# Nanobody replacements against a flavin reductase

The target is a flavin reductase from Micromonospora. Its site is a largely helical surface flanked by loops near the start of the chain.

Target sequence: MPRPHPGSTHVYSRPAWRCRTCGAPWPCQPAKLRLLGEYKKDRLALSMYLGTLLDVAVSEVPADSGENLLERFVSWARPPRRPRY

Starting nanobody (VHH): AVQLQASGGGFVQPGGSLRLSCAASGFTNNAGFRGWFRQAPGKEREFVSSIARSVSLTNYADSVKGRFTISRDNSKNTVYLQMNSLRAEDTATYYCAKIVLYDDDDFKTYWGQGTQVTVSS

The two are predicted to dock like this:
Amino acid sequence: MPRPHPGSTHVYSRPAWRCRTCGAPWPCQPAKLRLLGEYKKDRLALSMYLGTLLDVAVSEVPADSGENLLERFVSWARPPRRPRY
Amino acid sequence: AVQLQASGGGFVQPGGSLRLSCAASGFTNNAGFRGWFRQAPGKEREFVSSIARSVSLTNYADSVKGRFTISRDNSKNTVYLQMNSLRAEDTATYYCAKIVLYDDDDFKTYWGQGTQVTVSS
Repeated sequence: MPRPHPGSTHVYSRPAWRCRTCGAPWPCQPAKLRLLGEYKKDRLALSMYLGTLLDVAVSEVPADSGENLLERFVSWARPPRRPRY
Repeated sequence: AVQLQASGGGFVQPGGSLRLSCAASGFTNNAGFRGWFRQAPGKEREFVSSIARSVSLTNYADSVKGRFTISRDNSKNTVYLQMNSLRAEDTATYYCAKIVLYDDDDFKTYWGQGTQVTVSS
């Protein structure tokens, strides 16, 4: 079950899908870190949240259509990796 | 008025198959996840599967991976759950859900009434 993200900094704008704080394409790095922290114990909820955003973004991002929106919106949200040596 | 109508439940023996359907009507926003949850008596409602509208982004609970397949037909605004290799522990009321984003981070989840699936020898 996805959990609503509370209002905070580094939120996306629509329809541009740029960060309202830093102007980078959303999700920016601060947004990614915050979301990984908020959903640390519920990766399925994070996946559903990001997939819902992706579904909206597919209909709103203009035909700069070489971009892989699945990678941009969802693929970065893998579970924490094993520690590296 | 928005509605989610789940159907396709029934009684089946272990190893059998069922296909659930969830038709959505009255929604002005078609973006967002559609999915299935289930609740057995005395247990909390648990996630089963979900699908995004526009891409092949699907999720499954570990307990159903490889046995259940979610799909959608956008022309009928309907989501399906194909349930194969059914087991007694799959017995539950199955609820479909739709997650809608209204404004930035204003998510709302809508639930259907549920359809009963009973797996017993």

Structures and outcomes alike are computed, with binding judged by a score for the predicted interface rather than by experiment. Numbering runs sequentially along each chain and follows no antibody scheme. Every replacement is made in the best nanobody so far, called the reference.

## 1. What do Asp105→Glu and Phe107→Leu do in CDR3?

Prediction: The mutant ranks about level with the reference and is not kept. Glu105 trades hydrogen bonds to target Tyr12 and Tyr49 for a salt bridge to Arg20, which binder Asp104 loses. Leu107 still touches target Tyr49 and Thr52, but not Leu53.

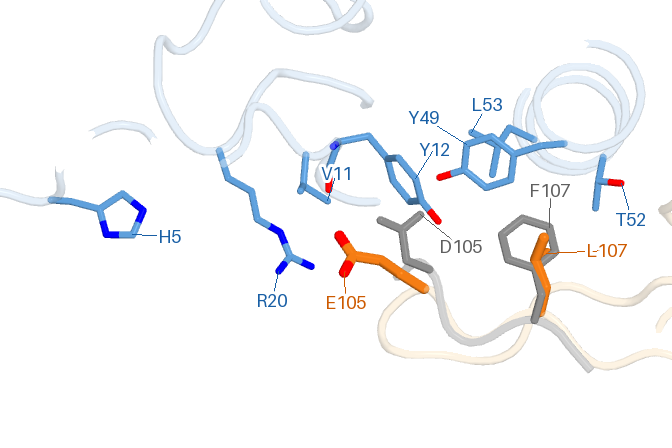
Asp105→Glu and Phe107→Leu, old side chains gray and new ones orange, with target Tyr12, Arg20 and Tyr49 in blue. The close-ups each come from a single predicted structure, whose polar contacts are dashed; a bond that most other predictions lack is treated as absent in the text.

## 2. How does Asp105→Gly fare?

Prediction: It ranks worse. Asp105 lies against target Tyr12 and hydrogen-bonds to it and Tyr49, so removing the side chain probably removes an anchor. The mutant cannot be placed reliably on the target.

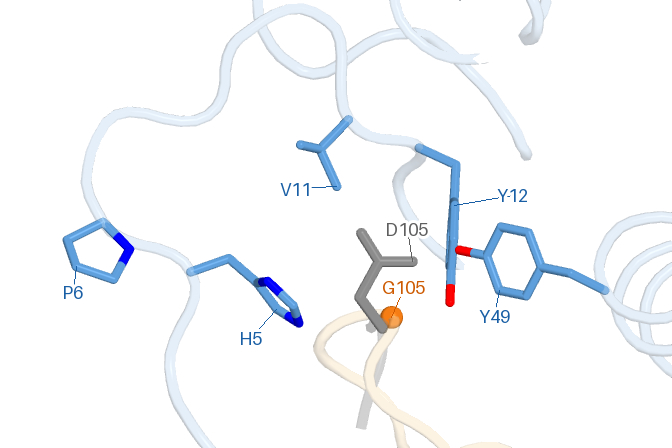
Asp105→Gly beside target Tyr12 and Tyr49.

## 3. What follows from Gly32→Ser and Leu57→Ile?

Prediction: The pair is inferior by the score, and its binding geometry is uncertain. In the reference, the backbone of CDR1's Gly32 hydrogen-bonds to target Asp55, while CDR2's Leu57 meets target Leu70 and Val74. Either replacement could be responsible.

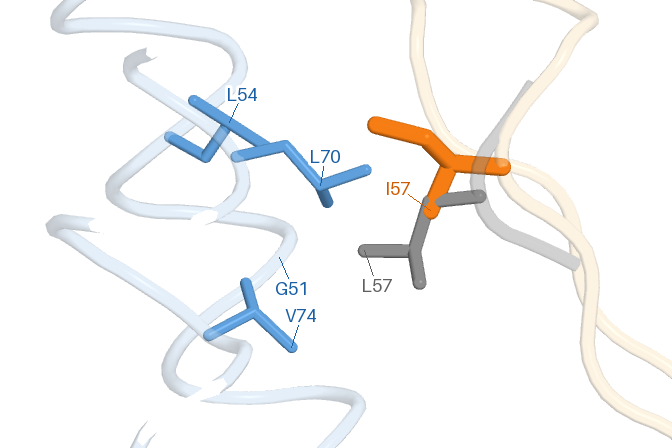
Leu57→Ile near target Leu70 and Val74.

## 4. How do Phe33→Gln and Arg53→Lys compare with the reference?

Prediction: They rank about the same, so the reference stays. In CDR1, Gln33 covers target Met48, Gly51 and Thr52 as phenylalanine does. In CDR2, Lys53 keeps the hydrogen bond to target Asp55, which uses the binder's backbone rather than its side chain.

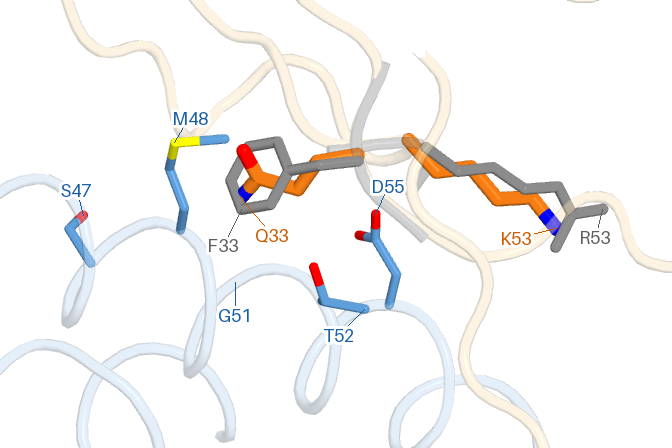
Phe33→Gln and Arg53→Lys with target Met48, Thr52 and Asp55.

## 5. What happens with Gly32→His and Ser54→Trp?

Prediction: The ranking hardly moves, and neither is kept. His32 exchanges a backbone hydrogen bond for packing against target Asp55 and Val56. In CDR2, Trp54 loses serine's side-chain bond to target Asp55, but binder Val55 adds a backbone bond there, perhaps compensating.

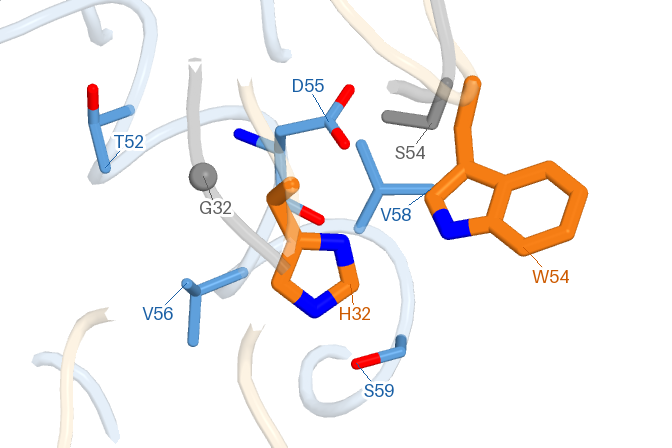
Gly32→His and Ser54→Trp around target Asp55, Val56 and Val58.

## 6. What does Ile99→Gln do in CDR3?

Prediction: The result is a near tie, leaving the reference in place. Ile99 only grazes target Met48 and Thr52, whereas glutamine hydrogen-bonds to Thr52. An added bond does not guarantee a better rank.

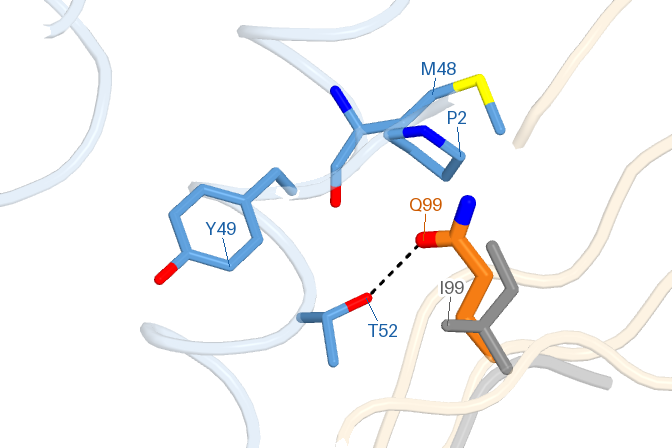
Ile99→Gln near target Met48 and Thr52.

## 7. Where does Tyr102→His rank?

Prediction: It sits about level and is not adopted. This CDR3 tyrosine merely brushes target Arg14, and histidine finds no lasting contact, suggesting a peripheral position.

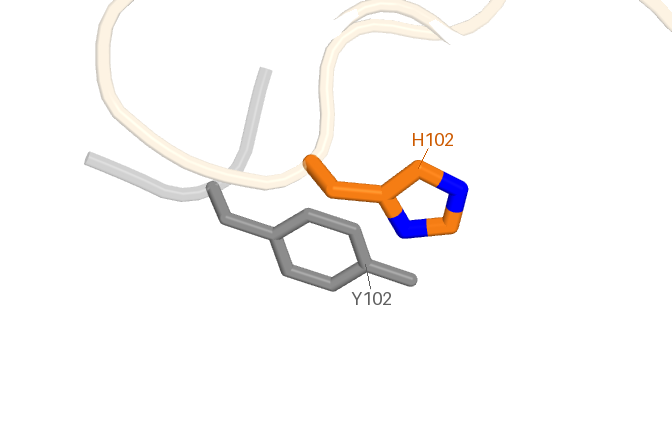
Tyr102→His, with no target residue close enough to show.

## 8. What does Phe33→Gln do alone?

Prediction: The score is essentially unchanged, and the reference stands. Gln33 again preserves the contacts with target Met48, Gly51 and Thr52, so this patch appears not to need an aromatic ring.

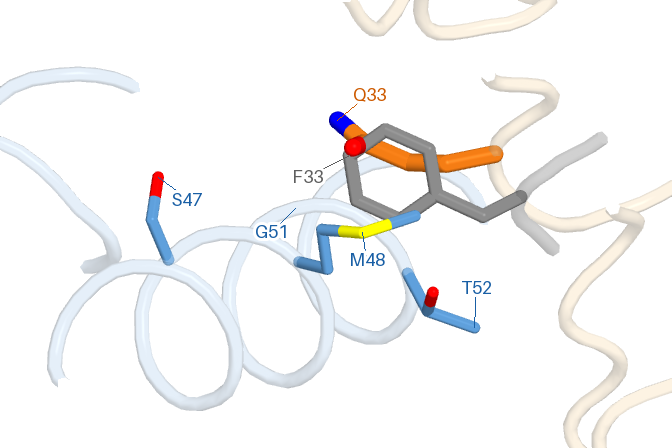
Phe33→Gln beside target Met48, Gly51 and Thr52.

## 9. How do Phe33→Pro and Asp105→Gly fare together?

Prediction: This mutant ranks worse and has no dependable placement. It alters both the packing against target Met48 and the residue bonded to target Tyr12 and Tyr49. Gly105 is already inferior alone, so proline's share is unknown.

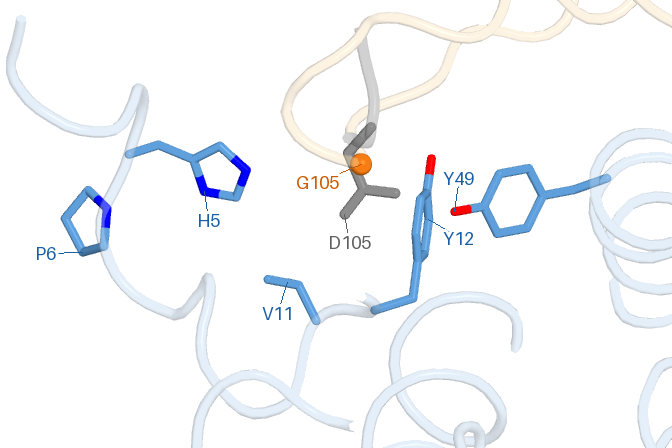
Asp105→Gly with target Val11, Tyr12 and Tyr49.

## 10. What comes of Gly32→Asp and Leu101→Phe?

Prediction: By the score, the pair is inferior. Asp32 might repel target Asp55, glycine's hydrogen-bond partner, while Phe101 might crowd target Val56, where the CDR3 leucine rests. The modelled complex is too uncertain to confirm either idea.

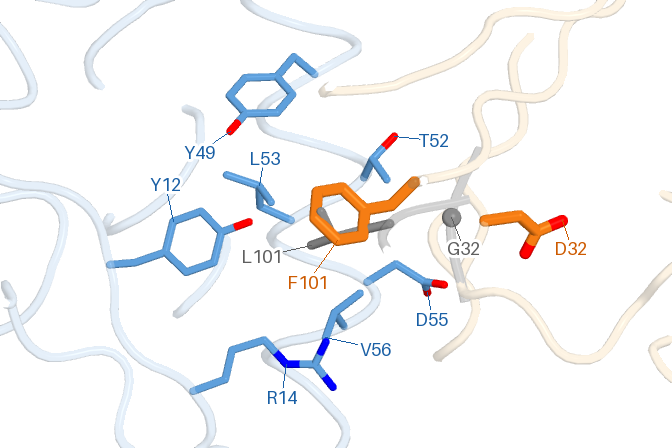
Gly32→Asp and Leu101→Phe near target Tyr12, Asp55 and Val56.

## 11. What does Gly32→Ser do alone?

Prediction: It ranks worse, with no reliable placement. Serine may disturb the backbone bond to target Asp55. Simple crowding is a doubtful explanation, since the larger histidine is tolerated alongside Trp54 in mutant 5.

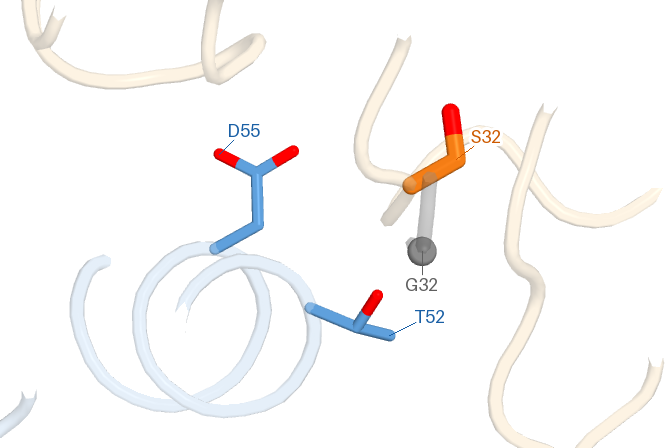
Gly32→Ser beside target Thr52 and Asp55.

## 12. What follows from Arg53→His and Asp105→Asn?

Prediction: The mutant is superior by the score and becomes the reference. His53 retains the backbone bond to target Asp55, and binder Val55 adds another. The neutral Asn105 keeps side-chain bonds to target Tyr12 and Tyr49, while its backbone bond moves from Tyr12 to target Arg3. Neither replacement can be credited separately.

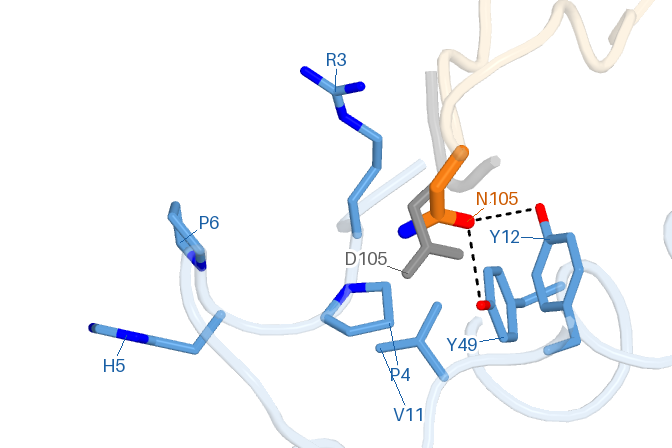
Asp105→Asn with target Arg3, Tyr12 and Tyr49.

## 13. How does Ser54→Asn fare?

Prediction: It ranks far better and is carried forward. In this reference, Ser54 offers only a backbone bond to target Asp55. Asparagine keeps that bond, packs against Asp55 and reaches its backbone with the side-chain amide, which plausibly explains the gain.

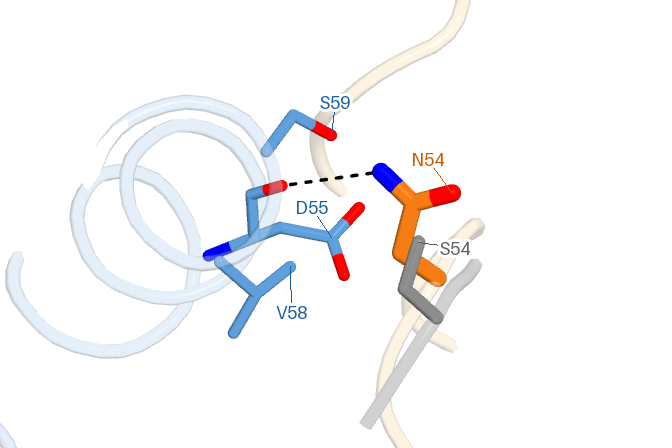
Ser54→Asn near target Asp55, Val58 and Ser59.

## 14. What happens with Phe33→Leu and Ile99→Thr?

Prediction: The pair ranks better, making a new reference. Leu33 stays against target Met48 and Gly51 but leaves Thr52, which binder Thr99 now engages through packing and a hydrogen bond. Framework Phe37 gains target Met1 and Met48, while binder Asn105 loses its bond to target Tyr49. The two smaller side chains may complement each other, though neither is tested alone.

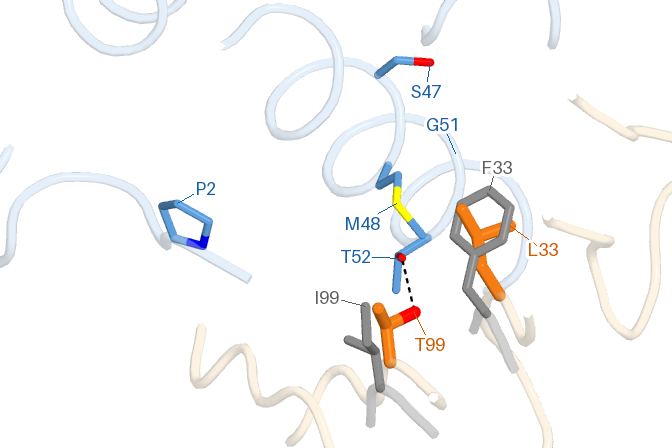
Phe33→Leu and Ile99→Thr beside target Met48, Gly51 and Thr52.

## 15. Where do Leu33→Pro and Phe107→Val rank?

Prediction: They rank far worse. Pro33 loses target Met48, and Val107 keeps target Tyr49 and Thr52 but no longer reaches Met1 or Arg3. Proline's constrained backbone, valine's shorter reach or both may be responsible.

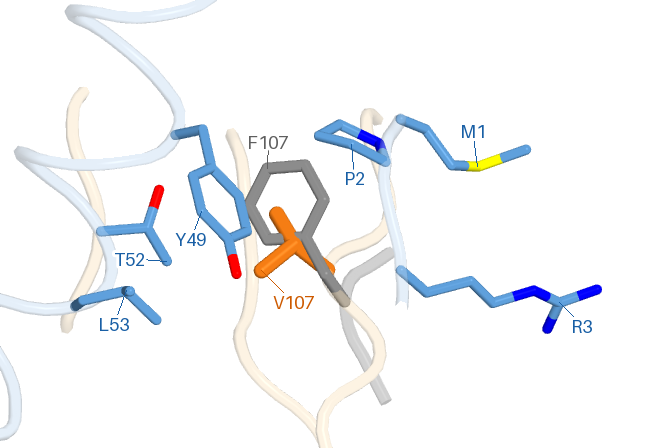
Phe107→Val with target Met1, Arg3, Tyr49 and Thr52.

## 16. What does Asn54→Ser do?

Prediction: The mutant is comparable by the score, and Asn54 stays. Serine retains only the backbone bond to target Asp55, giving up the extra bond and packing. The contacts do not explain why this exchange matters so much in mutant 13 and so little here.

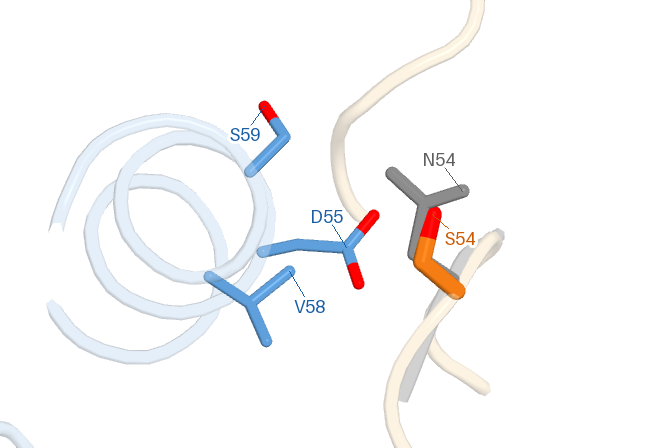
Asn54→Ser near target Asp55, Val58 and Ser59.

## 17. What comes of Asn105→Glu and Thr109→Ile?

Prediction: The rank is much the same, and neither is kept. Glu105 swaps a hydrogen bond to target Tyr12 for a salt bridge to Arg20 while still lying against the tyrosine. Further along CDR3, Ile109 packs against target Met1 instead of bonding to its backbone.

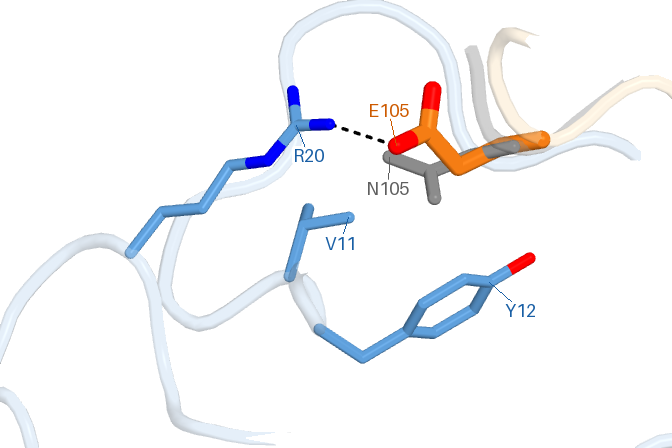
Asn105→Glu beside target Val11, Tyr12 and Arg20.

## 18. How do Val55→Leu and Leu101→Asn fare?

Prediction: The mutant is far inferior by the score. In CDR2, Leu55 loses contact with target Leu54 and the backbone bond to target Asp55. Asn101 hydrogen-bonds to target Tyr12 but leaves the hydrophobic Leu53 and Val56, and binder Asp103 loses its salt bridge to target Arg14. Either replacement could drive the decline.

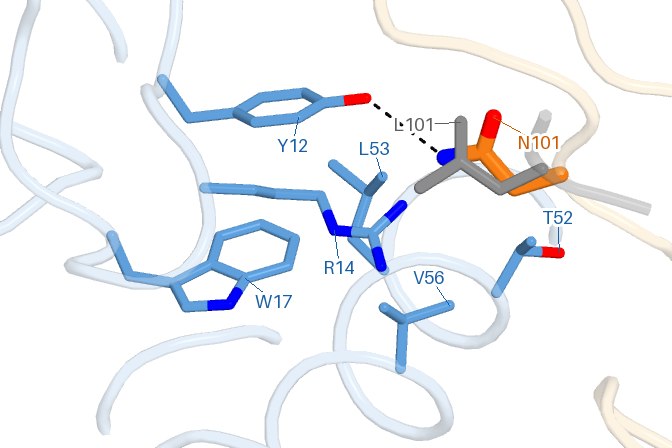
Leu101→Asn with target Tyr12, Leu53 and Val56.

## The best design and what this target favors

Mutant 14 is the best overall and ranks far better than the start, with a confidently predicted interface. It carries Phe33→Leu, Arg53→His, Ser54→Asn, Ile99→Thr and Asp105→Asn.

Final sequence: AVQLQASGGGFVQPGGSLRLSCAASGFTNNAGLRGWFRQAPGKEREFVSSIAHNVSLTNYADSVKGRFTISRDNSKNTVYLQMNSLRAEDTATYYCAKTVLYDDNDFKTYWGQGTQVTVSS

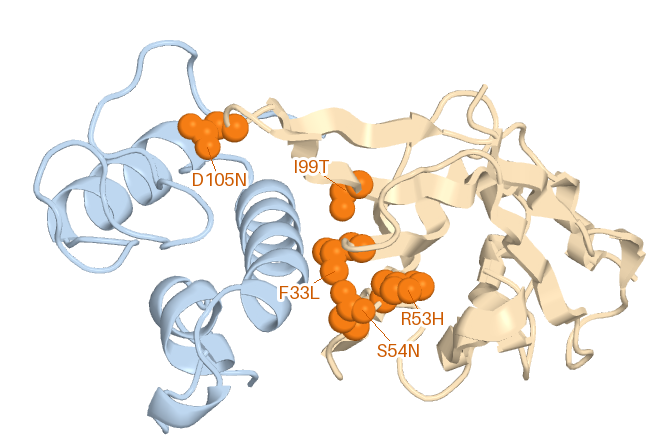
The final complex, with the target pale blue, the binder pale orange and the replaced side chains as orange spheres.

The predictions favor surrounding target Asp55 with backbone hydrogen bonds from binder positions 32, 53, 54 and 55. Glycine is the safest choice at 32. Asparagine at 54 adds a side-chain bond, although its benefit appears to depend on the surrounding sequence.

Along the target's helical face, they favor hydrophobic packing from binder Leu33, Val55, Leu101 and Phe107, supported by framework Phe37 and Phe47. Position 33 need not be aromatic, and leucine there does well together with a small hydroxyl-bearing threonine at 99. Binder position 105 suits a polar side chain that reaches target Tyr12, with no charge required.

The predictions argue against serine at 32 and glycine at 105, each inferior alone. Binder Asp32, Pro33, Leu55, Ile57, Phe101, Asn101 and Val107 also call for caution, though each is seen only in paired replacements that rank worse.